# Varying a minibinder against an RtcB family protein

A tyrosine on one of the target's helices lay at the centre of this site, met by side chains from all three helices of a 66-residue minibinder. The target was an RtcB family protein from Frankia sp. CN4. Every structure and outcome described here was computed, and none was confirmed by experiment.

Target sequence: MNDPDRLDAIAARMVTAQRANRGARHLANAAVELGEPVETASVAIILDEYRQAYREVHRVLTSGDPEDILYLVARMDPVVTGGTGGTGGTGV

Starting binder: SELERIERMFEEFVRAALRGKRGMSPEARRRVRRGLARMRESLRKFARLSPENAEQLVRLLEEAAQ

Modelled complex:
């Protein structure tokens, strides 16, 4: 079932996972510079978000109509997830 | 390496998404590739944090592809 509400939910979950990963990467870089261990619990949460989002995205991409695929990819587009121009000042 | 496995899994992922999509223009195919490349970069950055992350990500991708 690929109605717009479902596709929006799938994209939002992927965007959330990507945003969380960017934040975790900033924290990990800071921890390495300070000689601190990287936070494991945050990693587990991010992996769970990716697992759920990736499975749904994979299903749409392998079995969906071209229109559904384009809609989903557009909702995951950098403009939606990172503002203008691909995450600017917070990107890594 | 696990990073190389992740790259190959994403290449197959992209290939599968574009397979048999007759109604998709060359421009649309490029847009799909760019969107998936962003997802791939996010996962690559996660995997680079540690070998453990890379291993868990490979298992996750294998499970999702079933």
């Amino acid at each position: 079932m690929n109605d717009p509400d479902r596709l929006d939910a799938i994209a939002a979950r992927m965007v959330t996972a990507q945003r969380a990963n960017r934040g975790a990467r900033h924290l990990a870089n800071a921890a390495v510079e300070l000689g601190e261990p990287v936070e494991t619990a945050s990693v587990a949460i991010i992996l769970d978000e990716y697992r759920q989002a990736y499975r749904e995205v994979h299903r749409v991409l392998t079995s969906g109509d071209p229109e559904d695929i384009l809609y989903l990819v557009a909702r995951m587009d950098p403009v939606v997830t990172g503002g203008t121009g691909g995450t600017g000042g917070t990107g890594v | 390496s696990e990073l190389e496995r992740i790259e190959r899994m994403f290449e197959e992922f992209v290939r599968a998404a574009l397979r048999g999509k007759r109604g998709m223009s060359p421009e649309a195919r490029r847009r799909v590739r760019r969107g998936l490349a962003r997802m791939r970069e996010s996962l690559r950055k996660f995997a680079r944090l540690s070998p453990e992350n890379a291993e868990q990500l490979v298992r996750l991708l294998e499970e999702a592809a079933q």

Each step mutated the baseline, meaning the best design up to that point, and was compared with it.

Step 1. K21A shortened a lysine in binder helix 1 that hydrogen-bonded to the backbone of target G64 and rested against I69. The mutation was predicted to be unfavorable for binding, and the baseline stood. The variant could not be placed reliably, but alanine cannot make that side-chain hydrogen bond, which probably mattered in the starting design.

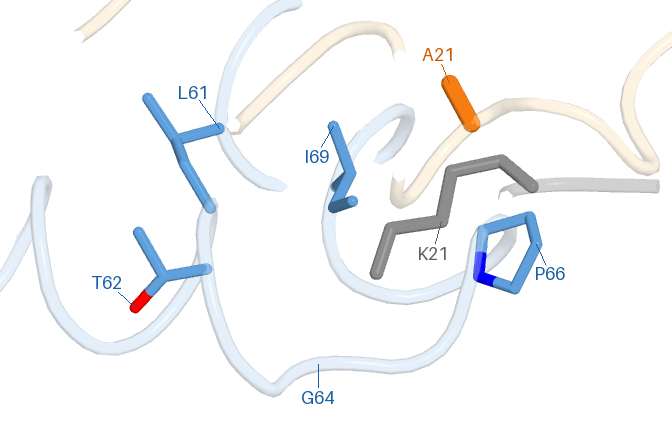
K21A laid onto the earlier pose, with the old side chain gray, the new one orange, and target G64, P66 and I69 blue. Only one of the repeated predictions is pictured each time, with dashes for its possible hydrogen bonds; the description keeps to bonds found in a majority of the models.

Step 2. A17F enlarged a helix 1 alanine touching target L61, and L60Y replaced a helix 3 leucine set among target L47, Y50, R51 and the central tyrosine, Y54. The modelled interface was plausibly less stable, so neither was kept. No dependable pose emerged, though either ring may have been too bulky for its space.

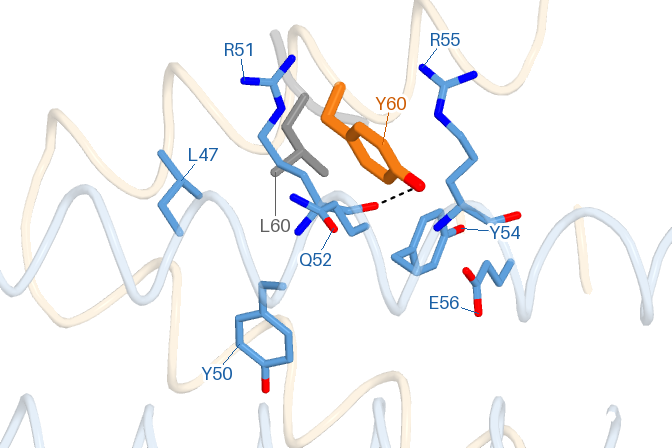
L60Y near target L47, Y50, R51 and Y54.

Step 3. F13V removed a helix 1 ring lying against target Y54, H58 and L61, while G20A added a methyl group where glycine had no lasting contact. Following these mutations, the binder was expected to bind more weakly, and the baseline was unchanged. Its position was uncertain, but the ring's packing may have been lost with nothing to compensate.

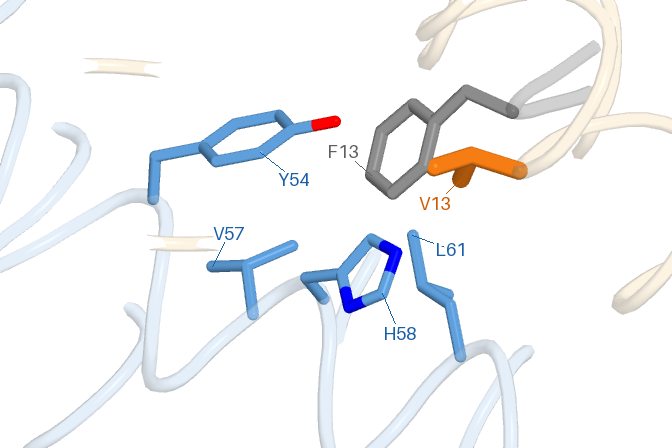
F13V beside target Y54, V57, H58 and L61.

Step 4. F13V and G20A were combined with K45F and L49G, which replaced helix 2 residues that both leaned on target R25. The computed outcome was a gain in binding, and all four mutations entered the baseline. F45 lay against target N21, R22 and R25, with a backbone hydrogen bond to R25, which G49 only grazed. V13 still met target L61, and A20 reached G64 and P66. Among other shifts, binder S42 traded a backbone hydrogen bond with target N21 for a bond to Q18, and binder K21 lost its bond to target G64. Comparison with step 3 credited K45F and L49G as a pair, perhaps because a neutral ring suits an arginine-rich patch better than a positive lysine does.

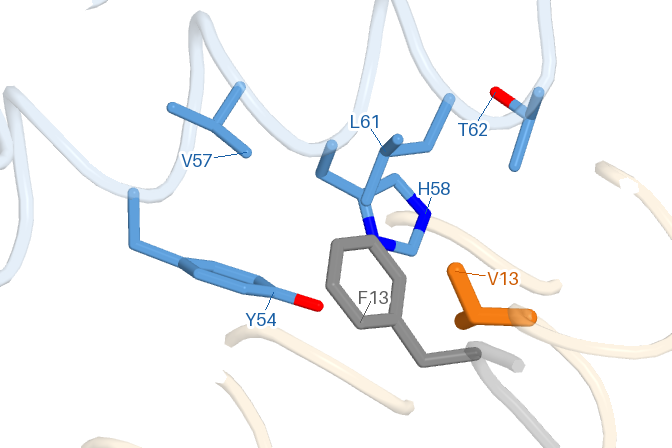
F13V with target Y54, H58, L61 and T62.

Step 5. R31I and G35V changed helix 2 residues that brushed target V73, V32M lengthened a valine touching target I69 and L70, and L60E put a charge where leucine met target R51 and Y54. In silico, affinity declined steeply relative to the baseline, and the set was dropped. No clear pose resulted. Burying a carboxylate or crowding helix 2 could each have been costly.

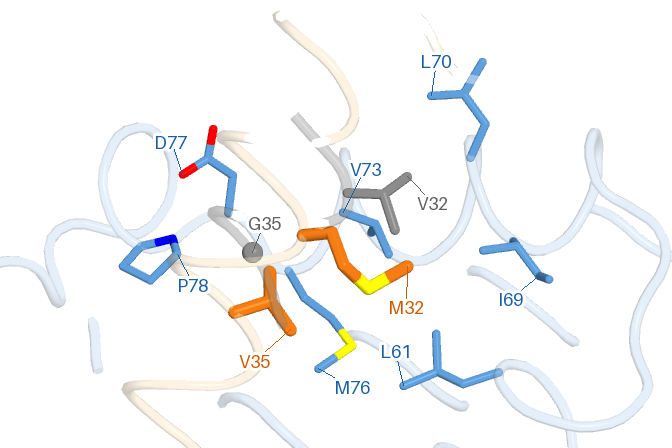
V32M and G35V near target I69, L70 and V73.

Step 6. F10M exchanged the helix 1 phenylalanine resting on target Y54 for a flexible, nonaromatic side chain. It was predicted to be highly unfavorable for binding and was rejected. The binder no longer had a well-defined position. Since methionine is also hydrophobic, this single mutation suggested that the ring's flat, rigid shape mattered.

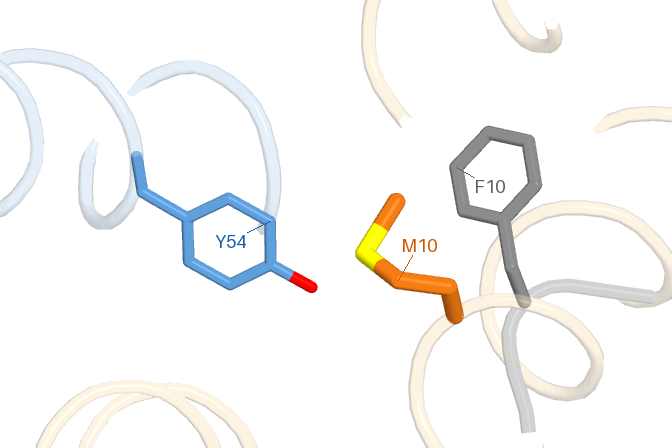
F10M next to target Y54.

Step 7. V13S made a contact with target L61 polar, and L61W enlarged the binder's own L61, which touched target Y54. In the loop after helix 1, G23M replaced a glycine without a regular partner, and M24F a methionine lying on target P66. The modelled interface was plausibly much less stable, and the baseline held. With the pose unresolved, lost hydrophobic packing could not be separated from added bulk as a cause.

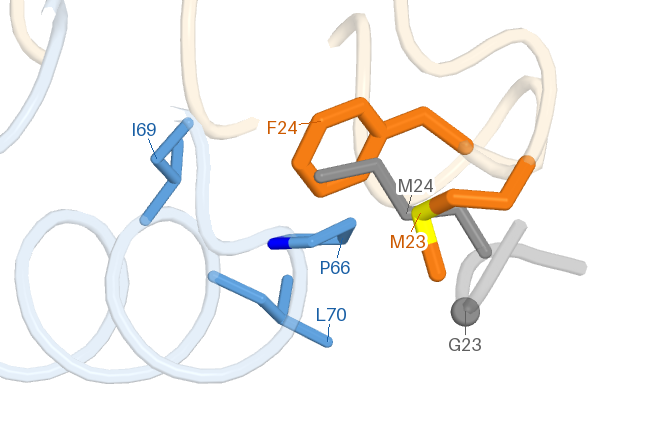
M24F and G23M near target P66, I69 and L70.

Step 8. L61M and A64K altered the end of binder helix 3, where the leucine met target Y54 and the alanine met H58. Following them, the binder was expected to bind far more weakly, so both were discarded. There was no trustworthy pose. A long, charged lysine may have fitted poorly by the histidine, or methionine may have supported the tyrosine less well.

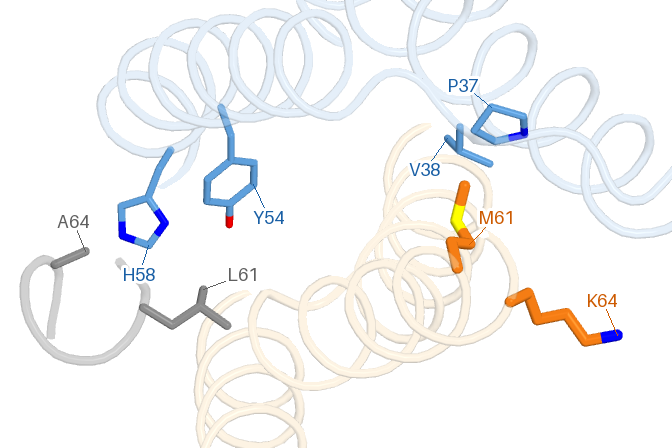
L61M and A64K laid onto the earlier pose, by target Y54 and H58.

Step 9. F10Q, F45S and F46T made three binder phenylalanines polar, and Q56Y enlarged a glutamine touching target L47. On the target, the first ring had covered Y54, the second N21, R22 and R25, and the third N21, L47 and Y50. The computed outcome was a large loss of binding, and nothing was retained. Placement was unreliable. Stripping away so much nonpolar surface was a likely cause, though no single mutation could be blamed.

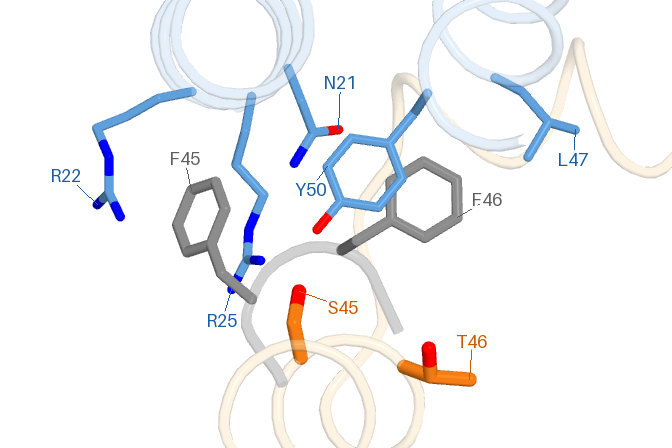
F46T and F45S laid onto the earlier pose, by target N21, R22, R25, L47 and Y50.

Step 10. L60F put a ring in place of the helix 3 leucine against target R51 and Y54. In silico, affinity fell far below that of the baseline, so leucine stayed. The variant found no convincing pose. Together with the tyrosine and glutamate variants, this suggested that the position needed leucine's shape as well as its hydrophobicity.

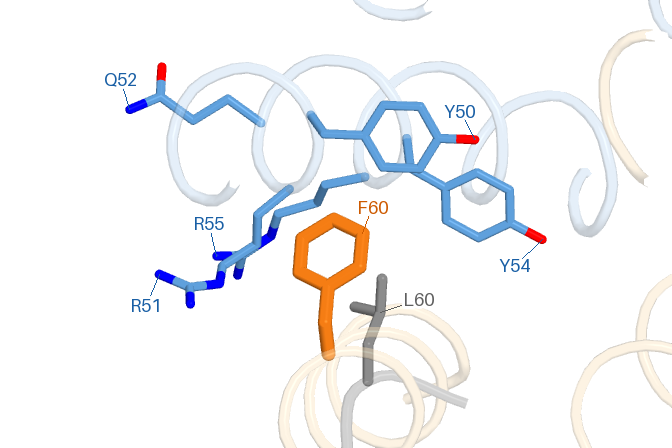
L60F among target Y50, R51, Y54 and R55.

Step 11. V13A trimmed the valine touching target L61, and F45R replaced the ring lying across target N21, R22 and R25. The pair was predicted to be strongly unfavorable for binding and was set aside. The new contacts could not be established. Repulsion between arginines was a reasonable explanation, but thinner packing at binder position 13 could also have contributed.

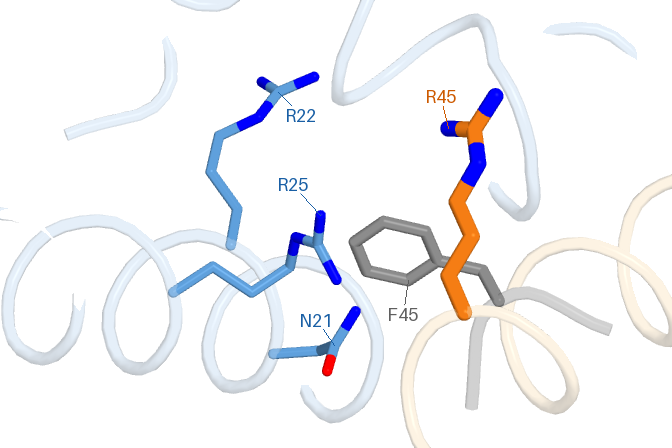
F45R facing target N21, R22 and R25.

Step 12. Q56A shortened a helix 3 glutamine that rested on target L47. The modelled interface was plausibly more stable, and the mutation joined the baseline. A56 only skimmed target R51, so new contacts did not explain the gain. Alanine may have steadied the helix or spared a polar amide from sitting against a leucine.

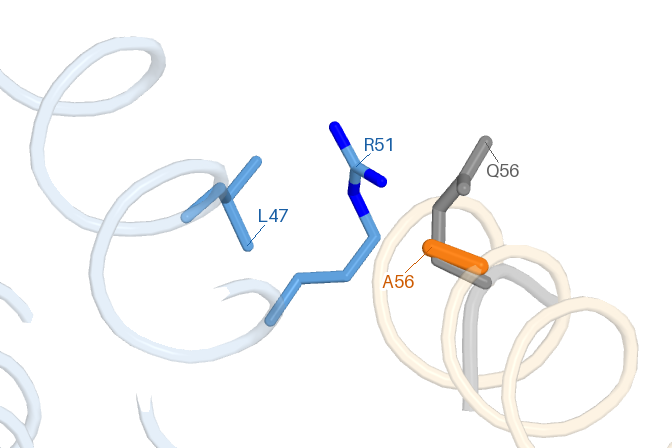
Q56A near target L47 and R51.

Step 13. K21A, at a lysine that now had no persistent target contact, was paired with F46M, at the helix 2 ring touching target N21, L47 and Y50. Following these mutations, the binder was expected to bind much more strongly, and both were carried forward. M46 kept the same partners, and A21 grazed target P66. Binder F10, M24 and R38 picked up target L61, L70 and P78 respectively, while binder V13 and A20 let go of target H58 and P66. Flexible methionine may have let the helices settle, although neither mutation was tested alone on this baseline. Unlike in step 1, the lysine had no hydrogen bond left to lose.

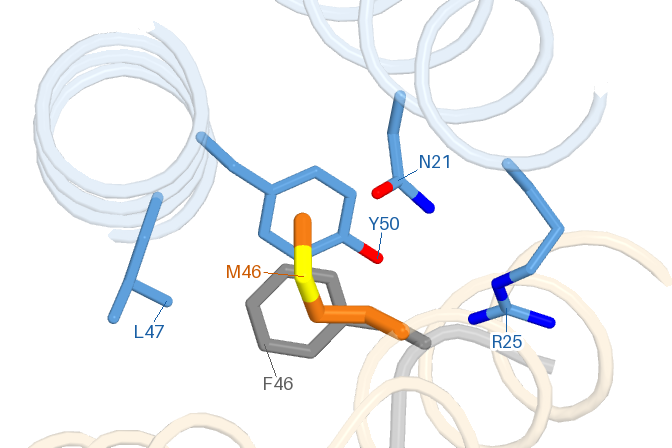
F46M with target N21, R25, L47 and Y50.

Step 14. A21M extended the alanine just reaching target P66, and S42R replaced a helix 2 serine hydrogen-bonded to target Q18 and Y50. The computed outcome was a loss of binding, leaving the baseline in place. M21 met target P66, I69 and L70, and binder R31 gained a salt bridge to target D77. However, R42 lacked the serine's hydrogen bonds and sat near the like charge of target R22, while binder F10, R38 and M39 each lost some packing. These costs apparently outweighed the added contacts.

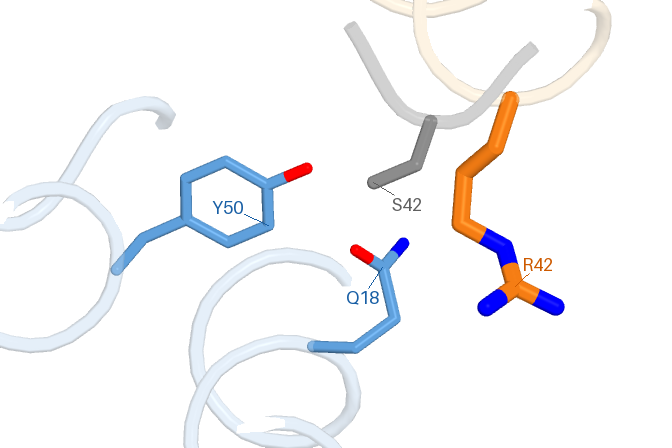
S42R beside target Q18 and Y50.

Step 15. R31Y replaced a helix 2 arginine leaning on target L70. In silico, affinity was about on par with the baseline, and the mutation was not adopted. Y31 touched target L70, V73 and A74 and hydrogen-bonded to D77, while binder R38 gained contacts with target V73 and D77. The extra contacts did not explain the unchanged result, though they may have merely repaid the cost of displacing water.

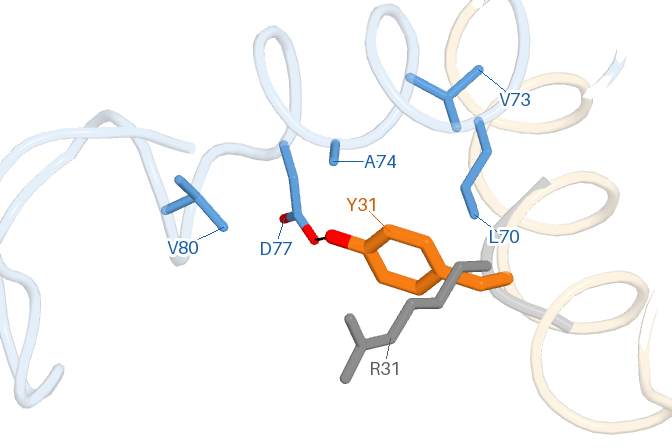
R31Y near target L70, V73, A74 and D77.

Step 16. F10R and A17E put charges into helix 1, where the phenylalanine touched target Y54 and L61 and the alanine touched target I69. The pair was predicted to be very unfavorable for binding, and neither was kept. No pose could be assigned with confidence. Charged groups probably suited this largely nonpolar surface poorly, and the result agreed with the other variants lacking binder F10.

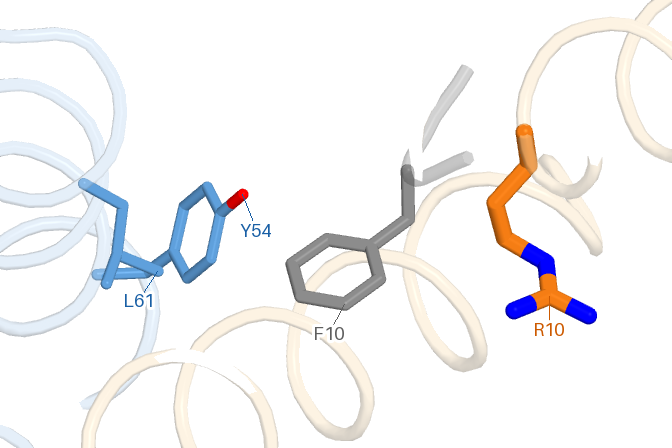
F10R laid onto the earlier pose, by target Y54 and L61.

The best design was the one from step 13, carrying F13V, G20A, K21A, K45F, F46M, L49G and Q56A. Its predicted binding was far better than that of the start, and its interface was modelled with confidence.

Final binder: SELERIERMFEEVVRAALRAARGMSPEARRRVRRGLARMRESLRFMARGSPENAEALVRLLEEAAQ

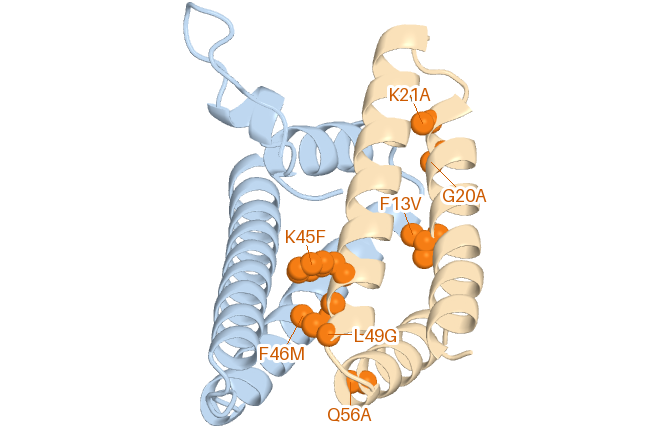
The whole final complex, with the target pale blue, the binder pale orange, and side chains that differ from the start as orange spheres.

The predictions favored a closely fitted hydrophobic surface around target Y54, supplied by binder F10, M39, L43, L60 and L61. The clearest preferences were for an aromatic ring at binder position 10 and a leucine at 60, where even conservative replacements fared much worse. Binder V13, A17, M24, A28, V32 and L36 extended this nonpolar surface over target L61, P66, I69 and L70.

Toward the other end of the site, the predictions favored a small hydrogen-bonding serine at binder position 42 for target Q18 and Y50, a phenylalanine at 45 against the target's arginines, a methionine at 46 and an alanine at 56. The evidence for positions 42, 45 and 46 came only from combined mutations. Salt bridges from binder R34 to target D77 and from binder E63 to target R55 appeared in the final model but were never tested. The models disfavored variants that put charge on the nonpolar face, arginine near target R22 and R25, or a ring at binder position 60, and they did not reward extra contacts for their own sake.